Scientist: The target is a cyclophilin-like domain-containing protein from Pseudomonas: MRDKRFALFTQTHVGGARGLTRAFGLLLGLTALSESNASPATPVGSAPAATSATVQLPESRIWMTVRDTRFAITLADTQAARAFAALLPLSIDMPDLNNNEKHAELPTSLPTSTIRPGTIHSGDLMLYGSRTLVAFYATFSSPYSYTRLGRIDNAAELARVFGSDAVRITFSKQ

The starting antibody Fv, numbered sequentially along each chain, is: VH: EVQLVESGGGLVQPGGSLRLSCAASGFTFTLSSIHWVRQAPGKGLEWVGLIYPGTGITIYDPKFQDRATISADNSKNTAYLQMNSLRAEDTAVYYCARYWHLSLKYWGQGTLVTVSS VL: DIQMTQSPSSLSASVGDRVTITCRASRDIDHFLNWYQQKPGKAPKVLIYYADKLAEGVPSRFSGSGSGTDYTLTISSLQPEDFATYYCLQGKDDPRTFGQGTKVEIK

The predicted pose of the binder on its target:
């Protein structure tokens, strides 16, 4: 029996992965009322700042560069993801494990809000413990808990681009 | 090959200061953390702190934070541990180590600091 | 700070014996536990990382197990070169903290 307790690296075949995922960024917002009076007139303020609320659901995008390939990452709405973004730009050597993830220790611990996803999906960007960054490039069942950092777009290309060896990865805001 | 070489140890009087060096080679210095660990004669290992040279972020064990400064010179691939207000209990072998693959995988040979009157 | 209580502090054993060393953390450390071997005058050498993963080049007679707060290093058949001091290290939280060490001596 495989005695693997390494949560980041336990590999399980995806057996009927039925994740219910609802991702929608519905920003419905506020109606900003603006009054225009000049006469002053008049002035009115609109409440656009509230509407800057245009970003009610923060959809923060960052980038991951591997060799010459660039991937967009949509950050999760977690304190950890915001703290991770504050570390950028960050270049880090990330060893491989189990042919399903690249991992490395971050320069500092991040706040955690752990969940048990049940199924890891290729493209998941996670925090294990308080400082282990994990970029998954396979889909499998996992019994372990993580803090979500984000999702890597175009995940189908990750395995090819990552390869099986340790890889230099650069995360950046632009 | 990954190598770490400590230097700068020696005899120091109580209240004195010392700067230790950790010269690194065989890996990209800025892309992983360098840790300092010490061991008093006949005693166990004690973690002092770390630096991530690429960002300059440092973390210390609080018991050292008011007397220790960890730094790096990335042009020389070298990390430093500055210790001030040295006491007899700071007598130890000081190691630097590179964190890799979830452990302190690569260690230097250590440098001895002796604090005595 | 997470305290690591390692036991026993020392033990005597013969070549061929099965040896077990334990570390208990004051809080759950989620498998962020290393085991190191140190011989006199030498730097420590990692044996086990992430609680149960064997480091490169380490003989298969070494194994790690455990979860939560309780972790174990096992040497299935002690060899002459295994007489050394063993340390656990938690890497879950800062400051990282070592156990006090276990000296394994020849009987």
């Amino acid at each position: 029996m495989r005695d693997k307790r390494f949560a980041l690296f336990t590999q399980t075949h995806v057996g009927g992965a039925r994740g219910l995922t609802r991702a929608f960024g519905l920003l419905l917002g506020l109606t900003a009322l603006s009054e225009s009076n000049a006469s002053p007139a008049t002035p009115v303020g609109s409440a656009p700042a509230a509407t800057s609320a245009t970003v009610q659901l923060p959809e923060s995008r960052i980038w991951m560069t591997v060799r010459d390939t660039r991937f967009a990452i949509t950050l999760a709405d977690t304190q950890a993801a915001r703290a991770f973004a504050a570390l950028l730009p960050l270049s880090i050597d990330m060893p491989d494990l189990n042919n399903n993830e690249k991992h490395a220790e971050l320069p500092t611990s991040l706040p955690t809000s752990t969940i048990r996803p049940g199924t890891i999906h290729s493209g998941d960007l996670m925090l294990y413990g308080s400082r282990t960054l994990v970029a998954f490039y396979a889909t499998f069942s996992s019994p372990y808990s993580y803090t979500r950092l984000g999702r890597i777009d175009n995940a189908a290309e990750l395995a090819r681009v990552f390869g099986s060896d340790a890889v230099r990865i650069t995360f950046s805001k632009q | 090959e990954v190598q770490l070489v400590e230097s700068g140890g020696g005899l120091v009087q109580p209240g004195g200061s010392l700067r230790l060096s950790c010269a690194a080679s065989g890996f990209t210095f800025t892309l992983s953390s360098i840790h300092w660990v010490r061991q008093a004669p006949g005693k166990g290992l004690e973690w002092v702190g770390l630096i991530y040279p690429g960002t300059g972020i440092t973390i210390y064990d609080p018991k050292f934070q008011d007397r220790a400064t960890i730094s790096a010179d990335n042009s020389k691939n070298t990390a430093y541990l500055q210790m001030n207000s040295l006491r007899a209990e700071d007598t130890a072998v000081y190691y630097c180590a590179r964190y890799w693959h979830l452990s302190l995988k690569y260690w230097g040979q250590g440098t001895l600091v002796t604090v005595s009157s | 700070d997470i305290q690591m209580t390692q036991s026993p502090s020392s033990l005597s054993a013969s070549v061929g014996d099965r040896v077990t060393i334990t570390c208990r953390a004051s809080r759950d450390i989620d498998h962020f536990l290393n085991w190191y071997q140190q011989k006199p005058g030498k730097a420590p050498k990692v044996l086990i990382y992430y609680a149960d993963k064997l480091a490169e080049g380490v003989p298969s007679r070494f194994s790690g197990s455990g979860s939560g707060t309780d972790y174990t290093l096992t040497i299935s058949s002690l060899q002459p070169e295994d007489f050394a001091t063993y340390y656990c290290l938690q890497g879950k939280d800062d400051p990282r903290t070592f156990g006090q060490g276990t000296k394994v001596e020849i009987k």

Colleague: All structures and binding outcomes here are computed, not measured.

Scientist: Is the heavy-chain candidate with H:Arg98Lys and H:Tyr99Asn predicted to bind worse than the starting sequence?

Colleague: Yes, far worse. Both sit in CDR-H3. In the parent, H:Tyr99 packs against and hydrogen-bonds to the target's Glu105, while H:Arg98 only grazes target Asp93. The shorter asparagine may not reach Glu105, but the candidate has no reliable pose, and either mutation could be responsible.

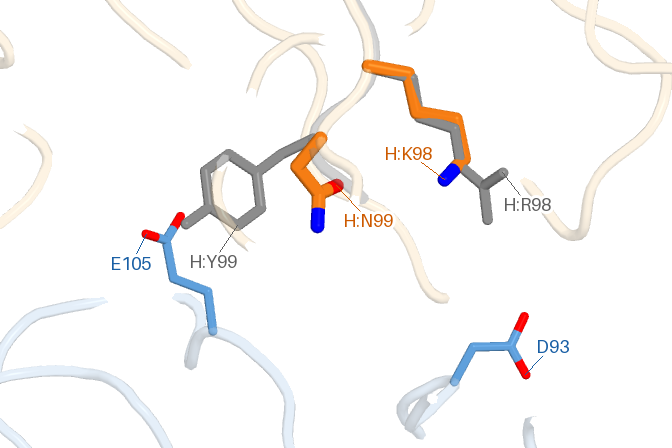
H:Arg98Lys and H:Tyr99Asn are overlaid on the parent's pose near Asp93 and Glu105, with old side chains gray, new ones orange and target residues blue. Dashes in these pictures mark polar contacts in a single prediction; the discussion ignores those that don't recur across predictions.

Scientist: Would I regret ordering H:Leu31Lys with H:Thr55Val, going by predicted binding?

Colleague: Probably; it comes out much worse. H:Leu31, in CDR-H1, rests against the target's Ser91, Ile92, Asp93 and Arg168, and forms a backbone hydrogen bond with Asp93. H:Thr55, in CDR-H2, brushes Leu90 and Pro107. Lysine might be repelled by Arg168, and valine removes a hydroxyl, but no dependable pose emerges to test either idea.

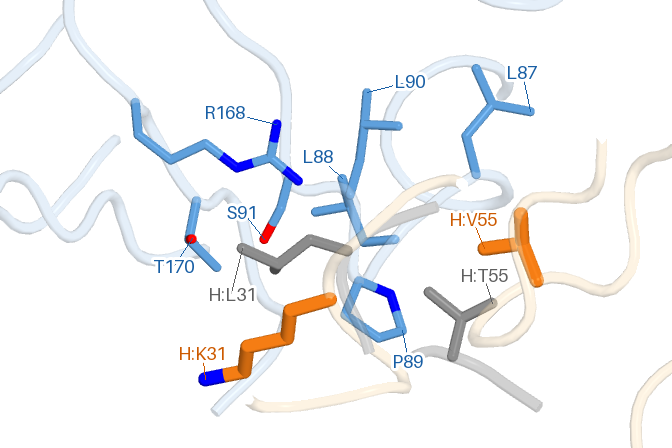
H:Leu31Lys and H:Thr55Val are shown with target residues including Leu90, Ser91 and Arg168.

Scientist: Is the light-chain mutation L:Arg96Lys a predicted gain, loss or neutral for binding?

Colleague: A loss. This CDR-L3 arginine forms a salt bridge with target Glu105 and packs against Arg131 despite their like charges. Lysine keeps the bridge and the nearby like charge, but loses the packing. The pose shifts, costing H:His101 its packing on His103 and L:Gly91 its backbone hydrogen bond to Arg131. Arginine's flat guanidinium group seems to offer something beyond charge.

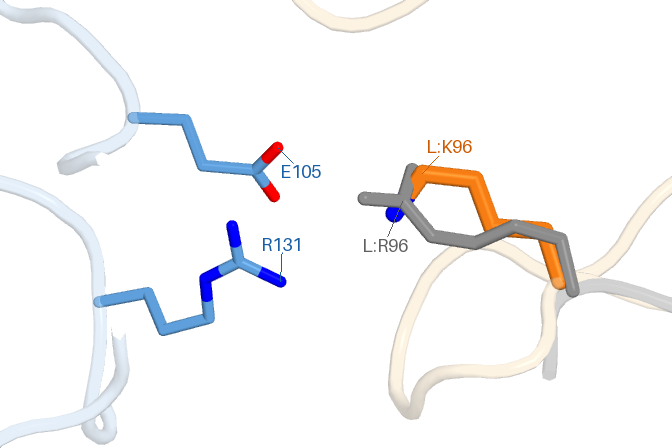
L:Arg96Lys is shown with Glu105 and Arg131, the parent overlaid on the new pose.

Scientist: In what direction, if any, would L:Asp30Ile move predicted binding?

Colleague: Upward. This CDR-L1 position keeps its backbone hydrogen bond to target Tyr128, and isoleucine adds packing against that residue. A hydrophobic side chain plausibly suits the aromatic ring better than a carboxylate does. The pose also adjusts, bringing L:Lys53 against Leu97. This candidate becomes the parent sequence.

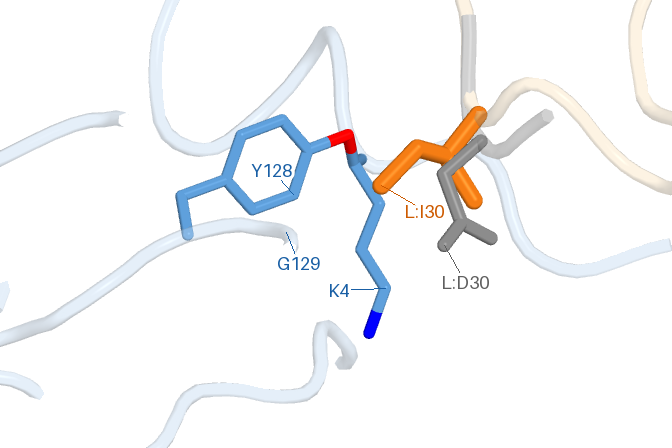
L:Asp30Ile is shown with Lys4, Tyr128 and Gly129.

Scientist: Does H:Tyr52Ser reduce the antibody's modelled hold on the target?

Colleague: Yes, greatly. In CDR-H2, the tyrosine hydrogen-bonds to the backbone of target Ser91 and packs on Pro107. Serine retains the packing but loses the bond, presumably because its hydroxyl cannot reach. The binder shifts, picking up contacts with Leu8 and Thr10 but giving up others with Ile92, Leu97 and Arg131.

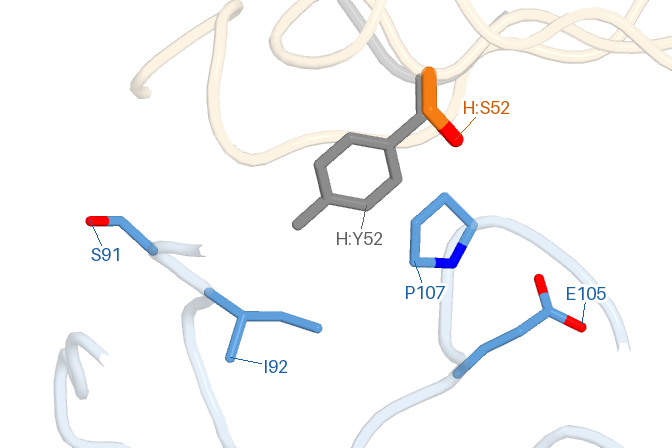
H:Tyr52Ser is shown with Ser91, Ile92, Glu105 and Pro107.

Scientist: Is H:Leu102Tyr with L:Asp94Leu expected to bind worse than the parent sequence?

Colleague: Yes, by a wide margin. In CDR-H3, tyrosine keeps leucine's contact with target His103 and adds Thr132. In CDR-L3, L:Asp94's salt bridge with Arg131 gives way to mere packing, and the shifted pose loses L:Gly91's bond to Arg131 too. Leaving that arginine without its acidic partner is a likely cost, though the bulkier tyrosine may contribute.

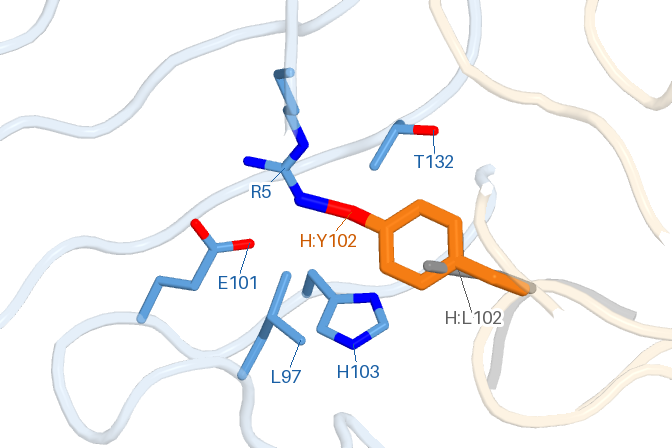
H:Leu102Tyr is shown with target residues including Leu97, His103 and Thr132.

Scientist: Would the binding prediction make me regret ordering H:Ile57Val with H:Leu102Met?

Colleague: Not really; it is about unchanged. The smaller valine in CDR-H2 lets go of most of the contact with target Pro107, while flexible methionine keeps His103 and reaches Phe9. The pose moves, and H:His101 gains a hydrogen bond to Asp96's backbone. These changes may cancel, or each may matter little. The parent stays.

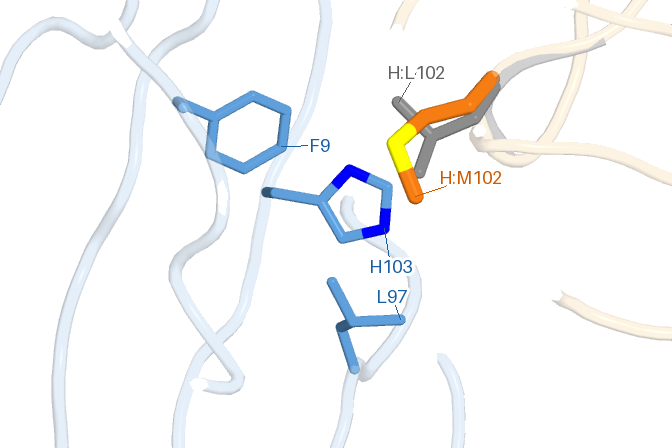
H:Leu102Met is shown with Phe9, Leu97 and His103, the parent overlaid on the new pose.

Scientist: How would you label H:Thr55Asp with L:Tyr50Asn for predicted binding: gain, loss or neutral?

Colleague: A large loss. L:Tyr50, in CDR-L2, both packs on and hydrogen-bonds to target Tyr128, and asparagine has no ring to match that. Aspartate would also place a charge near nonpolar Leu90 and Pro107, which H:Thr55 only skims. Both are plausible penalties, but the model finds no trustworthy pose and neither is isolated.

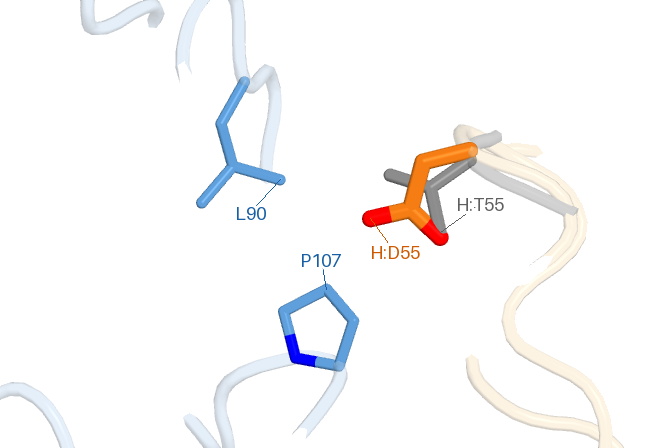
H:Thr55Asp is overlaid on the parent's pose near Leu90 and Pro107.

Scientist: Which way, if any, does H:Leu31His move computed binding?

Colleague: It stays roughly put. Histidine covers the same four target residues as leucine, and makes backbone and side-chain hydrogen bonds with Asp93 that the present parent lacks. H:Ile57 also picks up Thr108. The extra bonds bring no clear benefit, perhaps because they replace bonds to water, so the mutation is not kept.

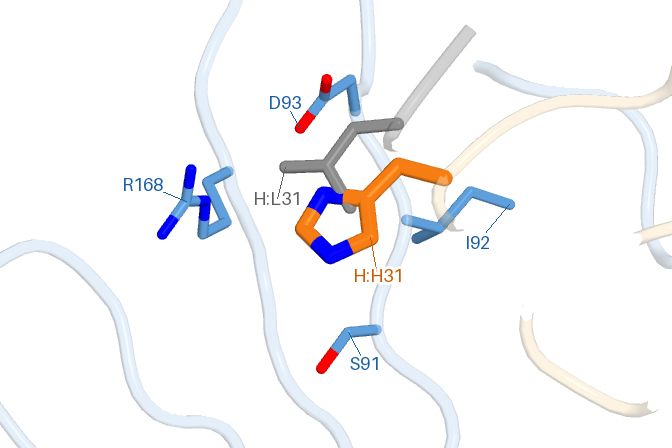
H:Leu31His is shown with Ser91, Ile92, Asp93 and Arg168.

Scientist: Do L:Asp94Glu and L:Arg96Met together weaken the predicted hold?

Colleague: Yes, severely, and no credible pose remains. These CDR-L3 positions supply the parent's salt bridges to target Arg131 and Glu105, respectively. Glutamate preserves the negative charge with a longer reach, whereas neutral methionine cannot form a salt bridge. I suspect losing the arginine, since even lysine falls short there, but glutamate may share the blame.

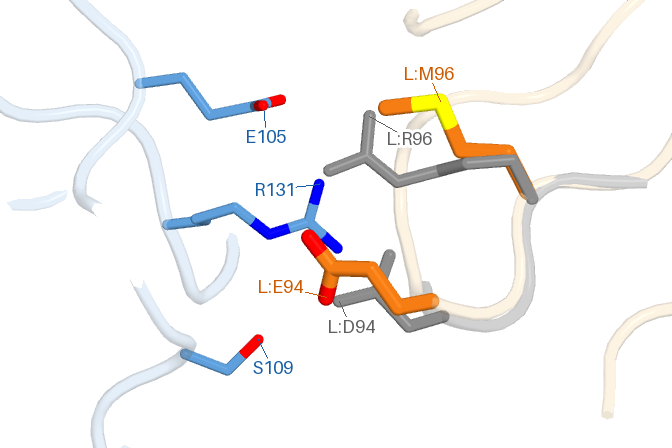
L:Asp94Glu and L:Arg96Met are overlaid on the parent's pose near Glu105, Ser109 and Arg131.

Scientist: Does H:Trp100Tyr with H:Leu102Met bind worse than the parent in the predictions?

Colleague: No, they're comparable. In CDR-H3, tyrosine keeps tryptophan's packing on target Asp93 and Pro95 but misses Ala166. Methionine again adds Phe9. Elsewhere, H:Tyr52 meets Leu90 and H:Arg98 forms a salt bridge with Asp93. A smaller aromatic ring appears adequate, at least alongside methionine, but neither mutation carries forward.

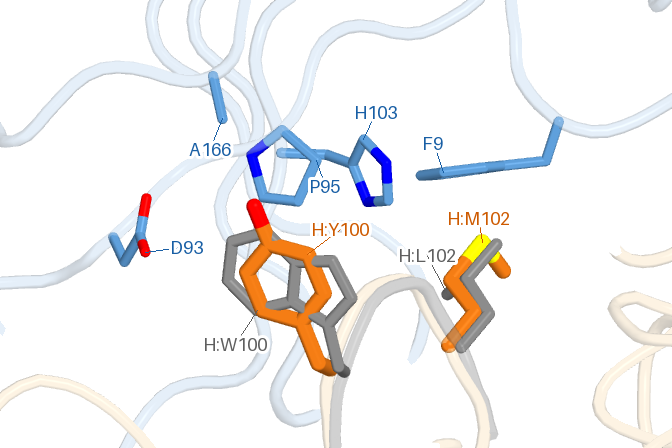
H:Trp100Tyr and H:Leu102Met are shown with Phe9, Asp93, Pro95, His103 and Ala166.

Scientist: Is H:Leu31Gly with L:Phe32Leu an order I'd regret, as far as modelled binding goes?

Colleague: No, it improves. Glycine gives up all of leucine's packing but makes the backbone hydrogen bond with target Asp93. In CDR-L1, leucine packs on Tyr128 as phenylalanine does. The pose shifts, H:Tyr52 gains Leu90, and H:Thr28 loses a hydrogen bond to Arg168. Smaller side chains may let the antibody settle better, but the contacts don't clearly explain the gain or credit either mutation. Both enter the parent sequence.

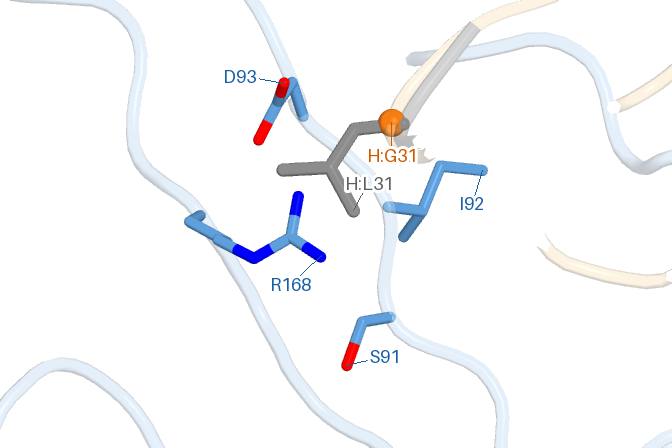
H:Leu31Gly is shown with Ser91, Ile92, Asp93 and Arg168.

Scientist: Gain, loss or neutral: what is the binding prediction for H:Arg98Ile?

Colleague: Loss. The arginine makes only glancing contact with target Asp93; isoleucine makes no consistent contact, and the pose moves. So faint a contact hardly explains the drop. Arginine may support the shape of CDR-H3 or attract Asp93 from a distance.

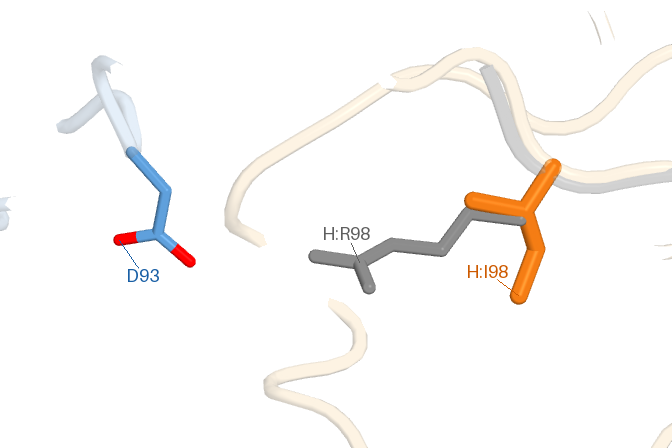
H:Arg98Ile is shown with Asp93.

Scientist: And in what direction, if any, would H:His101Thr move expected binding?

Colleague: Neither way, to speak of. This CDR-H3 histidine packs on target Pro95 and His103 and hydrogen-bonds to the latter. The smaller threonine only brushes both in a shifted pose, suggesting those contacts contribute little overall. The parent stands.

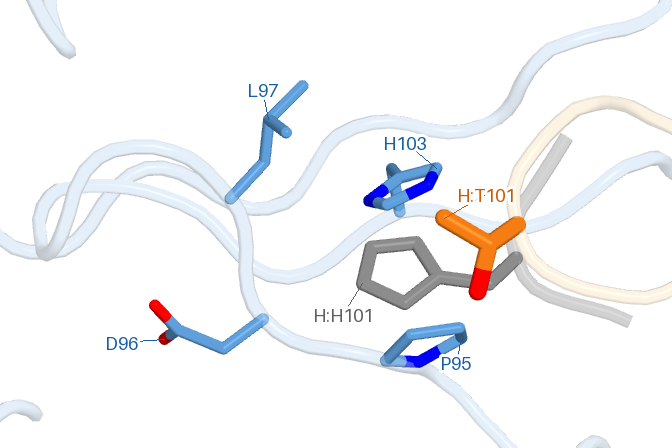
H:His101Thr is shown with Pro95, Asp96, Leu97 and His103.

Scientist: Which design comes out best overall?

Colleague: The one carrying L:Asp30Ile, H:Leu31Gly and L:Phe32Leu, with a confidently modelled interface and far better predicted binding than the start: VH: EVQLVESGGGLVQPGGSLRLSCAASGFTFTGSSIHWVRQAPGKGLEWVGLIYPGTGITIYDPKFQDRATISADNSKNTAYLQMNSLRAEDTAVYYCARYWHLSLKYWGQGTLVTVSS VL: DIQMTQSPSSLSASVGDRVTITCRASRDIIHLLNWYQQKPGKAPKVLIYYADKLAEGVPSRFSGSGSGTDYTLTISSLQPEDFATYYCLQGKDDPRTFGQGTKVEIK

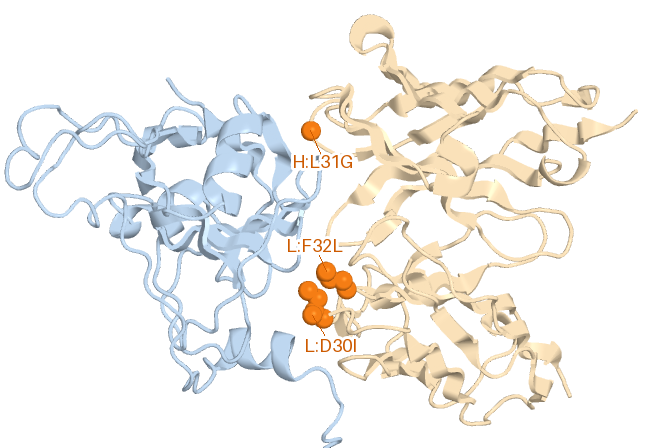
The final complex is shown with the target pale blue, the binder pale orange and side chains that differ from the start as orange spheres.

Scientist: So what does this target want from a binder?

Colleague: The predictions favor hydrophobic side chains at L:30 and L:32 against target Tyr128, a tyrosine at H:52 reaching Ser91's backbone, and arginines at L:96, facing Glu105 and Arg131, and at H:98. On evidence from paired mutations only, they also favor keeping L:Asp94 opposite Arg131, H:Tyr99 against Glu105 and L:Tyr50 against Tyr128.

H:31 can bond to Asp93 through its backbone and seems not to need a side chain. H:57 and H:100 through H:102 tolerate some substitutions. The predictions argue against shortening the hydrogen-bonding tyrosines, removing the CDR-L3 charges or treating lysine as equivalent to arginine, and added contacts alone do not guarantee better computed binding.